The target is a bacterial acylphosphatase.

Target sequence: METMHLLISGKVQGVFFRETSRRLAEKLHINGWIKNCADGKVEAVVTGDKSEVEQFIEFCKTGPERAFVEKVEVSKREKTDFKKFEVIRNH

Starting minibinder sequence: SGEELTALVARLRRFAARPRAFSLAEIRALLREMRRALPPSMRRSARLNARAERFYRAGRLEEAIPLIKRVGMDLHRQNQRRLEAAGLGGPYDR

The predicted pose of the binder on its target:
Amino acid sequence: METMHLLISGKVQGVFFRETSRRLAEKLHINGWIKNCADGKVEAVVTGDKSEVEQFIEFCKTGPERAFVEKVEVSKREKTDFKKFEVIRNH
Amino acid sequence: SGEELTALVARLRRFAARPRAFSLAEIRALLREMRRALPPSMRRSARLNARAERFYRAGRLEEAIPLIKRVGMDLHRQNQRRLEAAGLGGPYDR
């Protein structure tokens, strides 16, 4: 199990990135969260088995069909357990 | 054509995901296709593509890659506007 932080740049908001990521996380048994940032990026923290987290990161490099991902910045975080995968939406 | 632009954008999305999986010949082809796809009104994108071509010819691929990605994103936005104008675009996520 490992925890990774992702910062995703490009045309990545308004393209179903967060919901598509949630569905993949459920399939891969990944917990954590994903949100839209005010600067137009998408940010995520994900915890799961190494191979599943790698598959999730590979998806993020392309994103859903309407996205154009320019960059995915990945960093390792201290292992953090999450109970679910949450899409964080602004209020 | 619109179909050609859609195919080019799909390849540019794959390039942006894994630039190092593309051969030098494939990158040259992307640069040529991007040059042909850019309308005259997209002058900033054309300048970025010309800079990417200069870096490519100089063997400075790491400097060309981000420019190719930015032009790719510009062409992606153009293609989405074209598809939406034709009634083929989907709703945006909020």

All structures and binding outcomes described here are computer predictions, not measurements.

The first variant carries R13F, in helix 1 of the binder, and its predicted binding is much weaker than that of the starting design. Arg13 hydrogen-bonds to the backbone of target Thr62, Gly63, Pro64 and Ala67, and rests against Glu65 and Phe68. A phenyl ring cannot donate these bonds, which probably explains why the variant has no reliable modelled position on the target. The starting design remains the incumbent, the best design so far and the parent of the next variant.

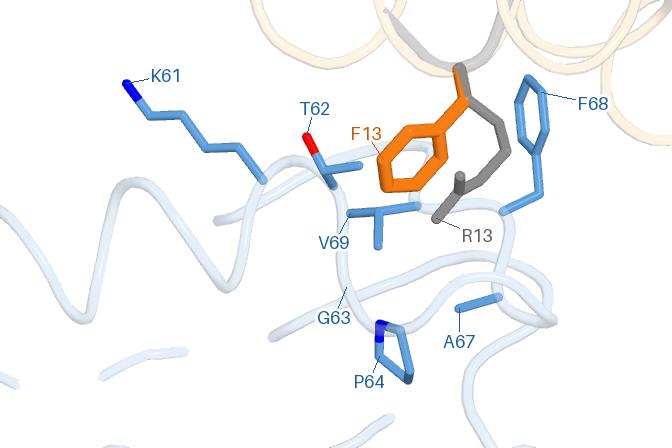
R13F, overlaid on the incumbent's pose near target Thr62 to Pro64, Ala67 and Phe68, with the old side chain gray, the new one orange and target residues blue. Each close-up shows one of several predicted models, with close polar atoms joined by dashes; some don't hold up in repeat predictions, and the text doesn't count them.

R18D, in the loop after helix 1, leaves predicted binding about the same. Binder Arg18 forms a salt bridge with target Glu58, whereas aspartate makes no lasting contact. Since even a charge reversal is tolerated, this bridge seems to contribute little. The mutation is not kept.

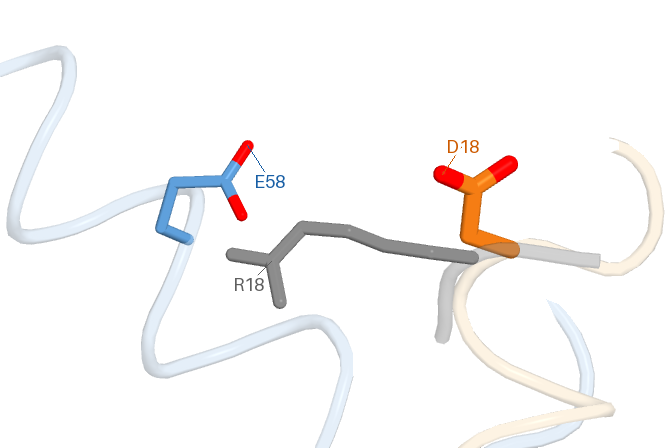
R18D beside target Glu58.

With A17R, the binder is predicted to bind far worse. Ala17, in helix 1, sits against target Lys61, and the arginine variant cannot be docked with confidence. A long, positive side chain may both crowd this spot and repel the lysine.

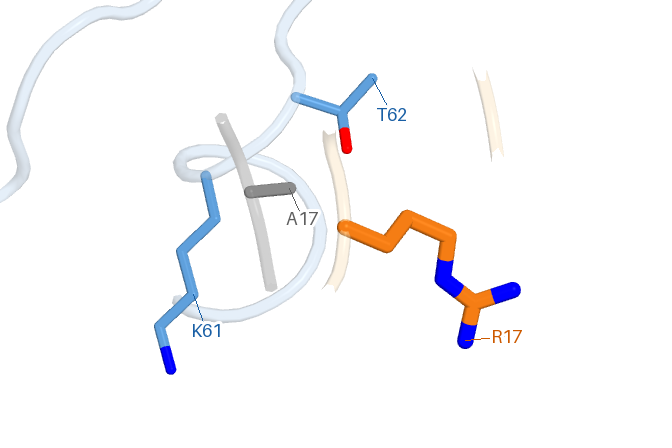
A17R with target Lys61 and Thr62.

R70F, in helix 4, is computed to be strongly unfavorable. Binder Arg70 only grazes target Glu70, yet with phenylalanine the arrangement of the complex becomes uncertain. Losing a positive charge near the glutamate may matter, but so slight a contact does not explain the size of the effect.

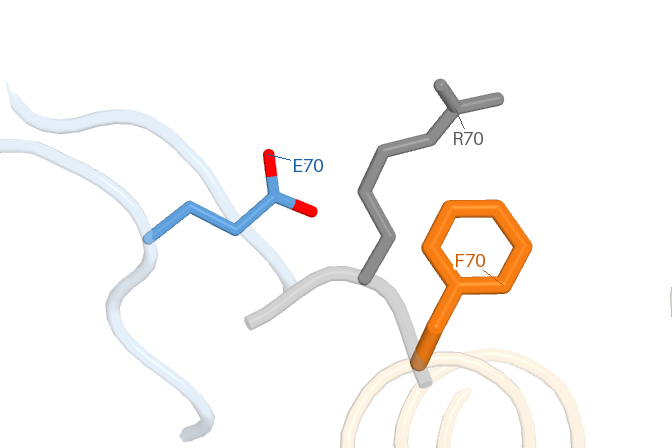
R70F opposite target Glu70.

The A17L variant is predicted to bind much worse. The contact of binder Ala17 with target Lys61 again gives way to an ill-defined complex. Leucine is uncharged and well suited to helices, so repulsion cannot account for both this result and that of A17R. The simpler inference is that the position has room only for a small side chain.

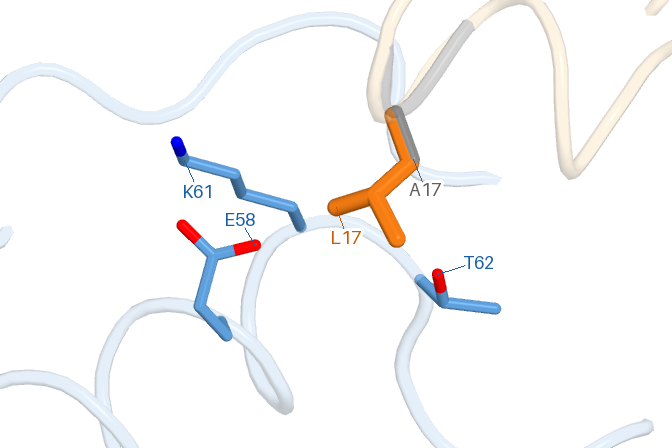
A17L superimposed on the incumbent's pose, with target Glu58, Lys61 and Thr62.

R18H makes predicted binding stronger. Histidine replaces the salt bridge to target Glu58 with a hydrogen bond to the same residue, and elsewhere binder Gln80 gains a hydrogen bond to target Arg66. Taken with the neutral result for aspartate, this suggests that position 18 needs no positive charge but can profit from a compact hydrogen-bonding group, perhaps partly through a small shift in how the binder sits. This variant becomes the incumbent.

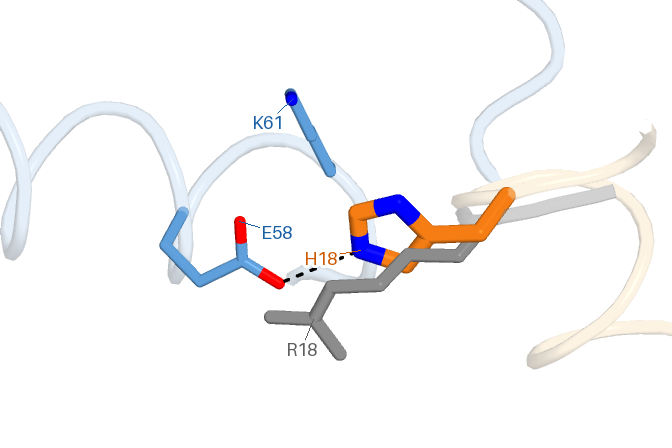
R18H with target Glu58 and Lys61.

For R13Y/R70P, predicted binding is far weaker than for the new incumbent. There, binder Arg13 still holds the target backbone and binder Arg70 forms a salt bridge with target Glu70; the variant has no dependable binding mode. Tyrosine cannot reproduce arginine's array of hydrogen bonds, while proline removes the charge and probably distorts helix 4. Either mutation could be responsible.

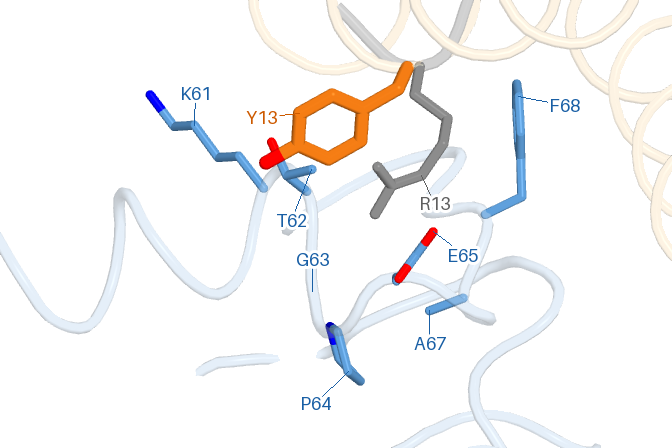
R13Y overlaid on the incumbent's pose, near target Lys61 to Glu65, Ala67 and Phe68.

The pair R13E/H76F is computed to be highly unfavorable, and leaves the binder's placement in doubt. Glutamate would put a negative charge among the backbone carbonyls that accept hydrogen bonds from Arg13. In helix 4, His76 hydrogen-bonds to the backbone of target Arg66 and lies against Arg66, Ala67 and Phe68; phenylalanine keeps a ring there but cannot make the bond. The two effects cannot be separated.

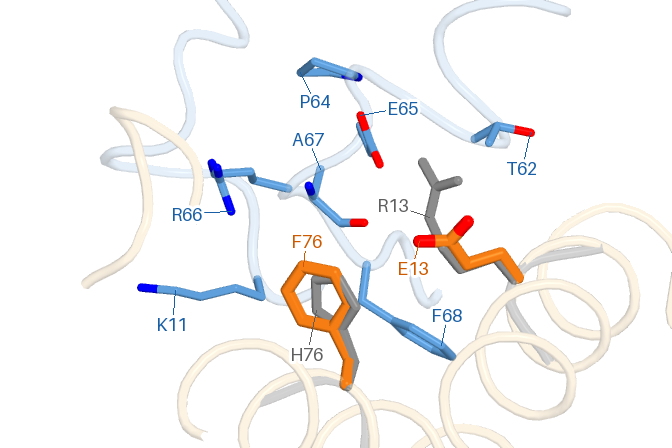
R13E/H76F on the incumbent's pose, with target Lys11, Thr62 and Pro64 to Phe68.

Y92R, in the binder's C-terminal loop, greatly weakens predicted binding. Tyr92 only brushes target Phe16 and Arg66 in the incumbent, so its contacts say little about why no trustworthy complex emerges with arginine. One possibility is repulsion between the new positive charge and target Arg66.

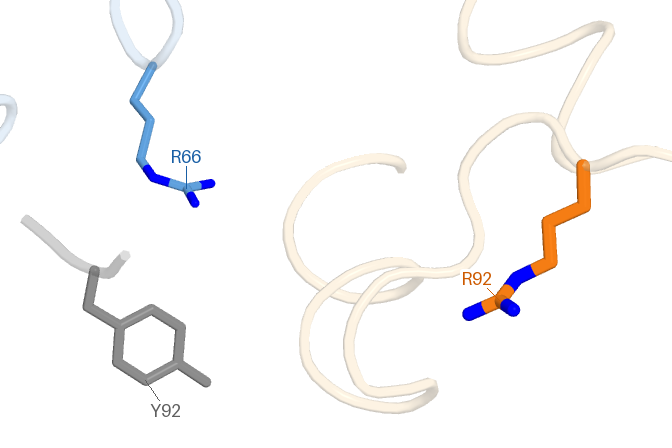
Y92R superimposed on the incumbent's pose, next to target Arg66.

A variant bearing G72Y/G90E is predicted to bind far worse. Gly72, in helix 4, makes marginal contact with target Phe68, as does Gly90, in the terminal loop, with target Arg66. The new side chains cannot be placed reliably. Glycine often serves by leaving space or by allowing an unusual backbone turn, so tyrosine may crowd Phe68 or glutamate may reshape the loop, though neither is tested alone.

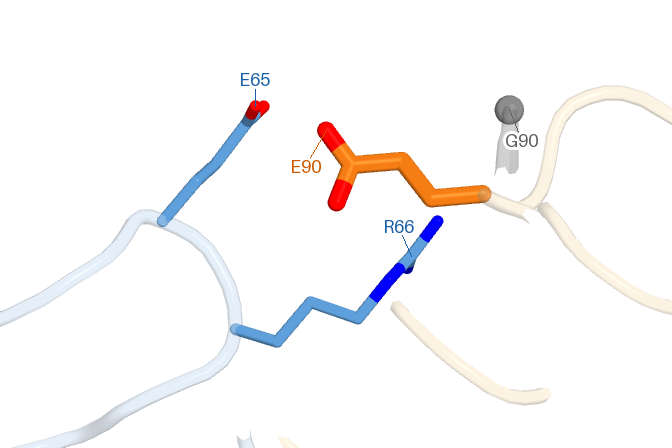
G90E on the incumbent's pose, with target Glu65 and Arg66.

With D93V, predicted binding is much weaker. Binder Asp93 nestles against the target loop of Gly14, Val15 and Phe16, and the valine variant finds no well-defined fit. Although two of these neighbors are hydrophobic, the loop may favor a polar partner, since exposed backbone NH groups commonly attract a carboxylate.

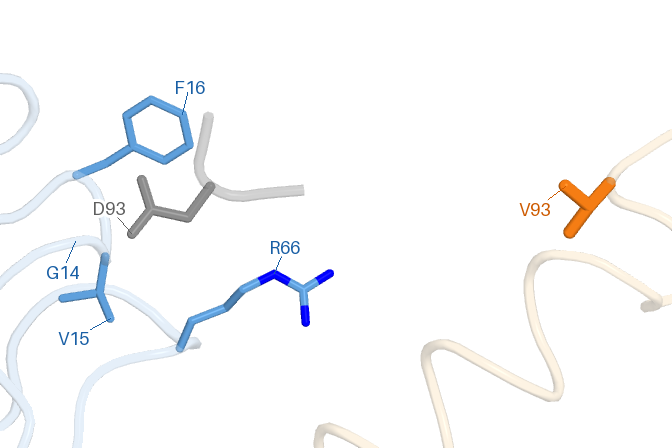
D93V overlaid on the incumbent's pose, with target Gly14, Val15, Phe16 and Arg66.

M73Q, in helix 4, is computed to be very unfavorable. Met73 lies across the target's strands, touching Gly10, Lys11, Phe68 and Glu70, and with glutamine the docking is unresolved. The two side chains are similar in length and flexibility, so the likely problem is polarity: an amide is costly to bury unless it finds hydrogen-bond partners.

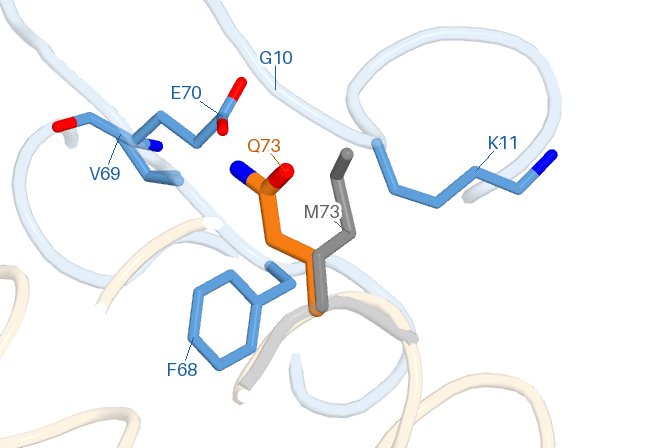
M73Q on the incumbent's pose, among target Gly10, Lys11 and Phe68 to Glu70.

The M73H variant is predicted to bind much worse. No credible set of contacts replaces those of methionine on the target's strands. Histidine is polar, like glutamine, and also more rigid. Together the two results suggest that this patch prefers a nonpolar side chain able to mold itself to the surface.

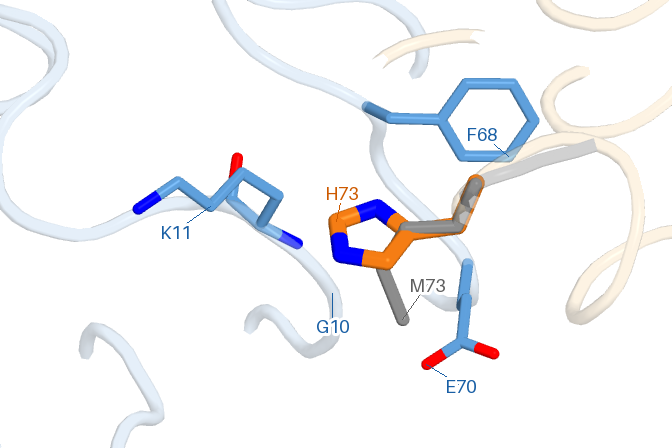
M73H superimposed on the incumbent's pose, with target Gly10, Lys11, Phe68 and Glu70.

A16R, in helix 1, gives far weaker predicted binding. Ala16 touches target Phe68, which binder Leu12, Arg13, Met73 and His76 also surround. With arginine, the model cannot settle on a bound arrangement. The small methyl group probably lets the helices close around the ring, where a long, charged side chain would hold them off.

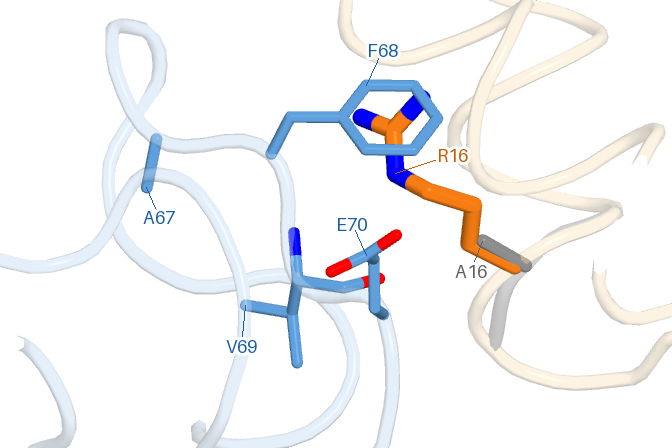
A16R overlaid on the incumbent's pose, beside target Ala67 to Glu70.

Combining two mutations in R13G/D93Y is computed to be strongly unfavorable. Glycine removes the side chain that bonds to the target backbone at Thr62, Gly63, Pro64 and Ala67, while tyrosine brings a large ring to the place where Asp93 meets target Gly14 to Phe16. The resulting complex is uncertain. Both binder positions are sensitive to other single mutations, so both may contribute here.

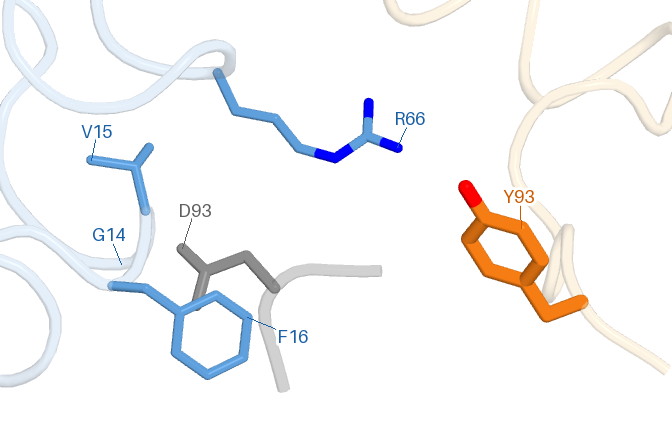
D93Y on the incumbent's pose, near target Gly14, Val15, Phe16 and Arg66.

The L24P variant is predicted to bind better. Position 24 lies in binder helix 2, and neither leucine nor proline makes a persistent contact with the target, so direct contacts do not explain the gain. Proline is often accommodated at the start of a helix and might stiffen this part of the fold, but that is conjecture. The incumbent now carries R18H/L24P.

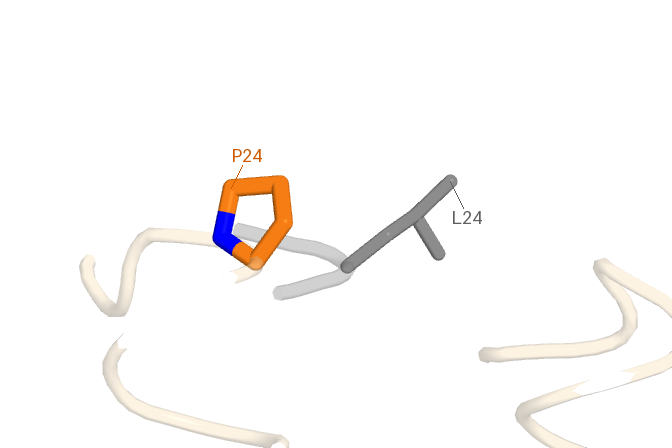
L24P in the binder, with no target residue near enough to be drawn.

For A17W/Y92K, predicted binding is much weaker. In the incumbent, Ala17 still touches target Lys61, and Tyr92 now leans on target Arg66 and hydrogen-bonds to it; the variant's interface cannot be assigned with any assurance. The result fits the earlier responses to bulk at binder position 17 and positive charge at position 92, without showing which matters more.

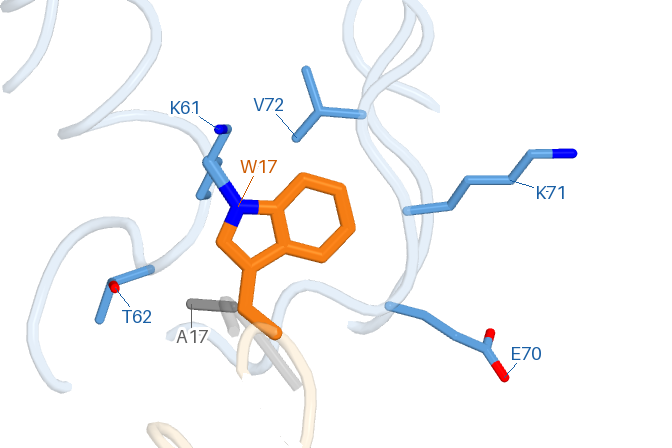
A17W with target Lys61, Thr62 and Glu70 to Val72.

R77D/E84D, with both mutations in helix 4, is computed to be favorable. Arg77 hardly reaches target Lys11, whereas Asp77 sits against it and forms a salt bridge. Asp84 keeps the salt bridge that Glu84 makes with target Arg66, using a side chain one carbon shorter. Turning a like-charged pair into a complementary one at Lys11 is a plausible source of the gain, but neither mutation is isolated. Both pass into the incumbent.

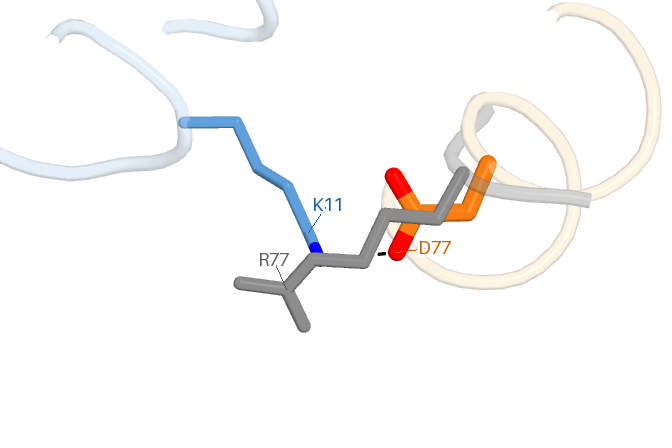
R77D beside target Lys11.

The best design overall carries R18H/L24P/R77D/E84D. It is predicted to bind far better than the starting design, and its interface is modelled with confidence.

Final sequence: SGEELTALVARLRRFAAHPRAFSPAEIRALLREMRRALPPSMRRSARLNARAERFYRAGRLEEAIPLIKRVGMDLHDQNQRRLDAAGLGGPYDR

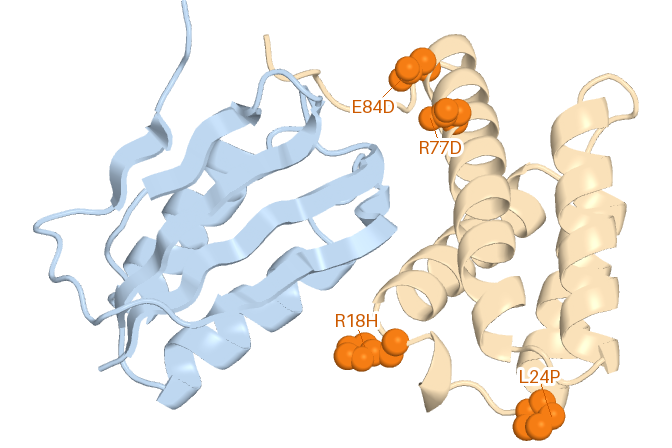
The whole final complex, with the target pale blue, the binder pale orange and the side chains of R18H/L24P/R77D/E84D as orange spheres.

The predictions favor a binder that encloses target Phe68 between helices 1 and 4 and hydrogen-bonds to the backbone around it. Binder position 13 calls for arginine, whose guanidinium group can reach several carbonyls at once, and position 73 for a pliable nonpolar side chain such as methionine. Alanine suits positions 16 and 17, where the surfaces appear to approach closely. Binder Leu12 adds packing, and Lys69 and His76 bond to the backbone of target Glu70 and Arg66 respectively, although none of these three is varied alone.

Around this core, the predictions favor polar partners for the target's charges: binder His18 for target Glu58, Asp77 for target Lys11, and Gln80, Asp84, Tyr92 and the Gly90 backbone for target Arg66. In the binder's tail, aspartate at position 93 suits the target loop from Gly14 to Phe16. Proline at binder position 24 is also favored, apparently by an indirect route.

The binder changes that the predictions argue against are bulk at positions 16 and 17, polar side chains at 73, positive charge at 92, and hydrophobic replacements for Arg13, Arg70 or Asp93. A light contact is no assurance that a position is free to change: Arg70 and Tyr92 look peripheral, yet mutating either sharply weakens predicted binding.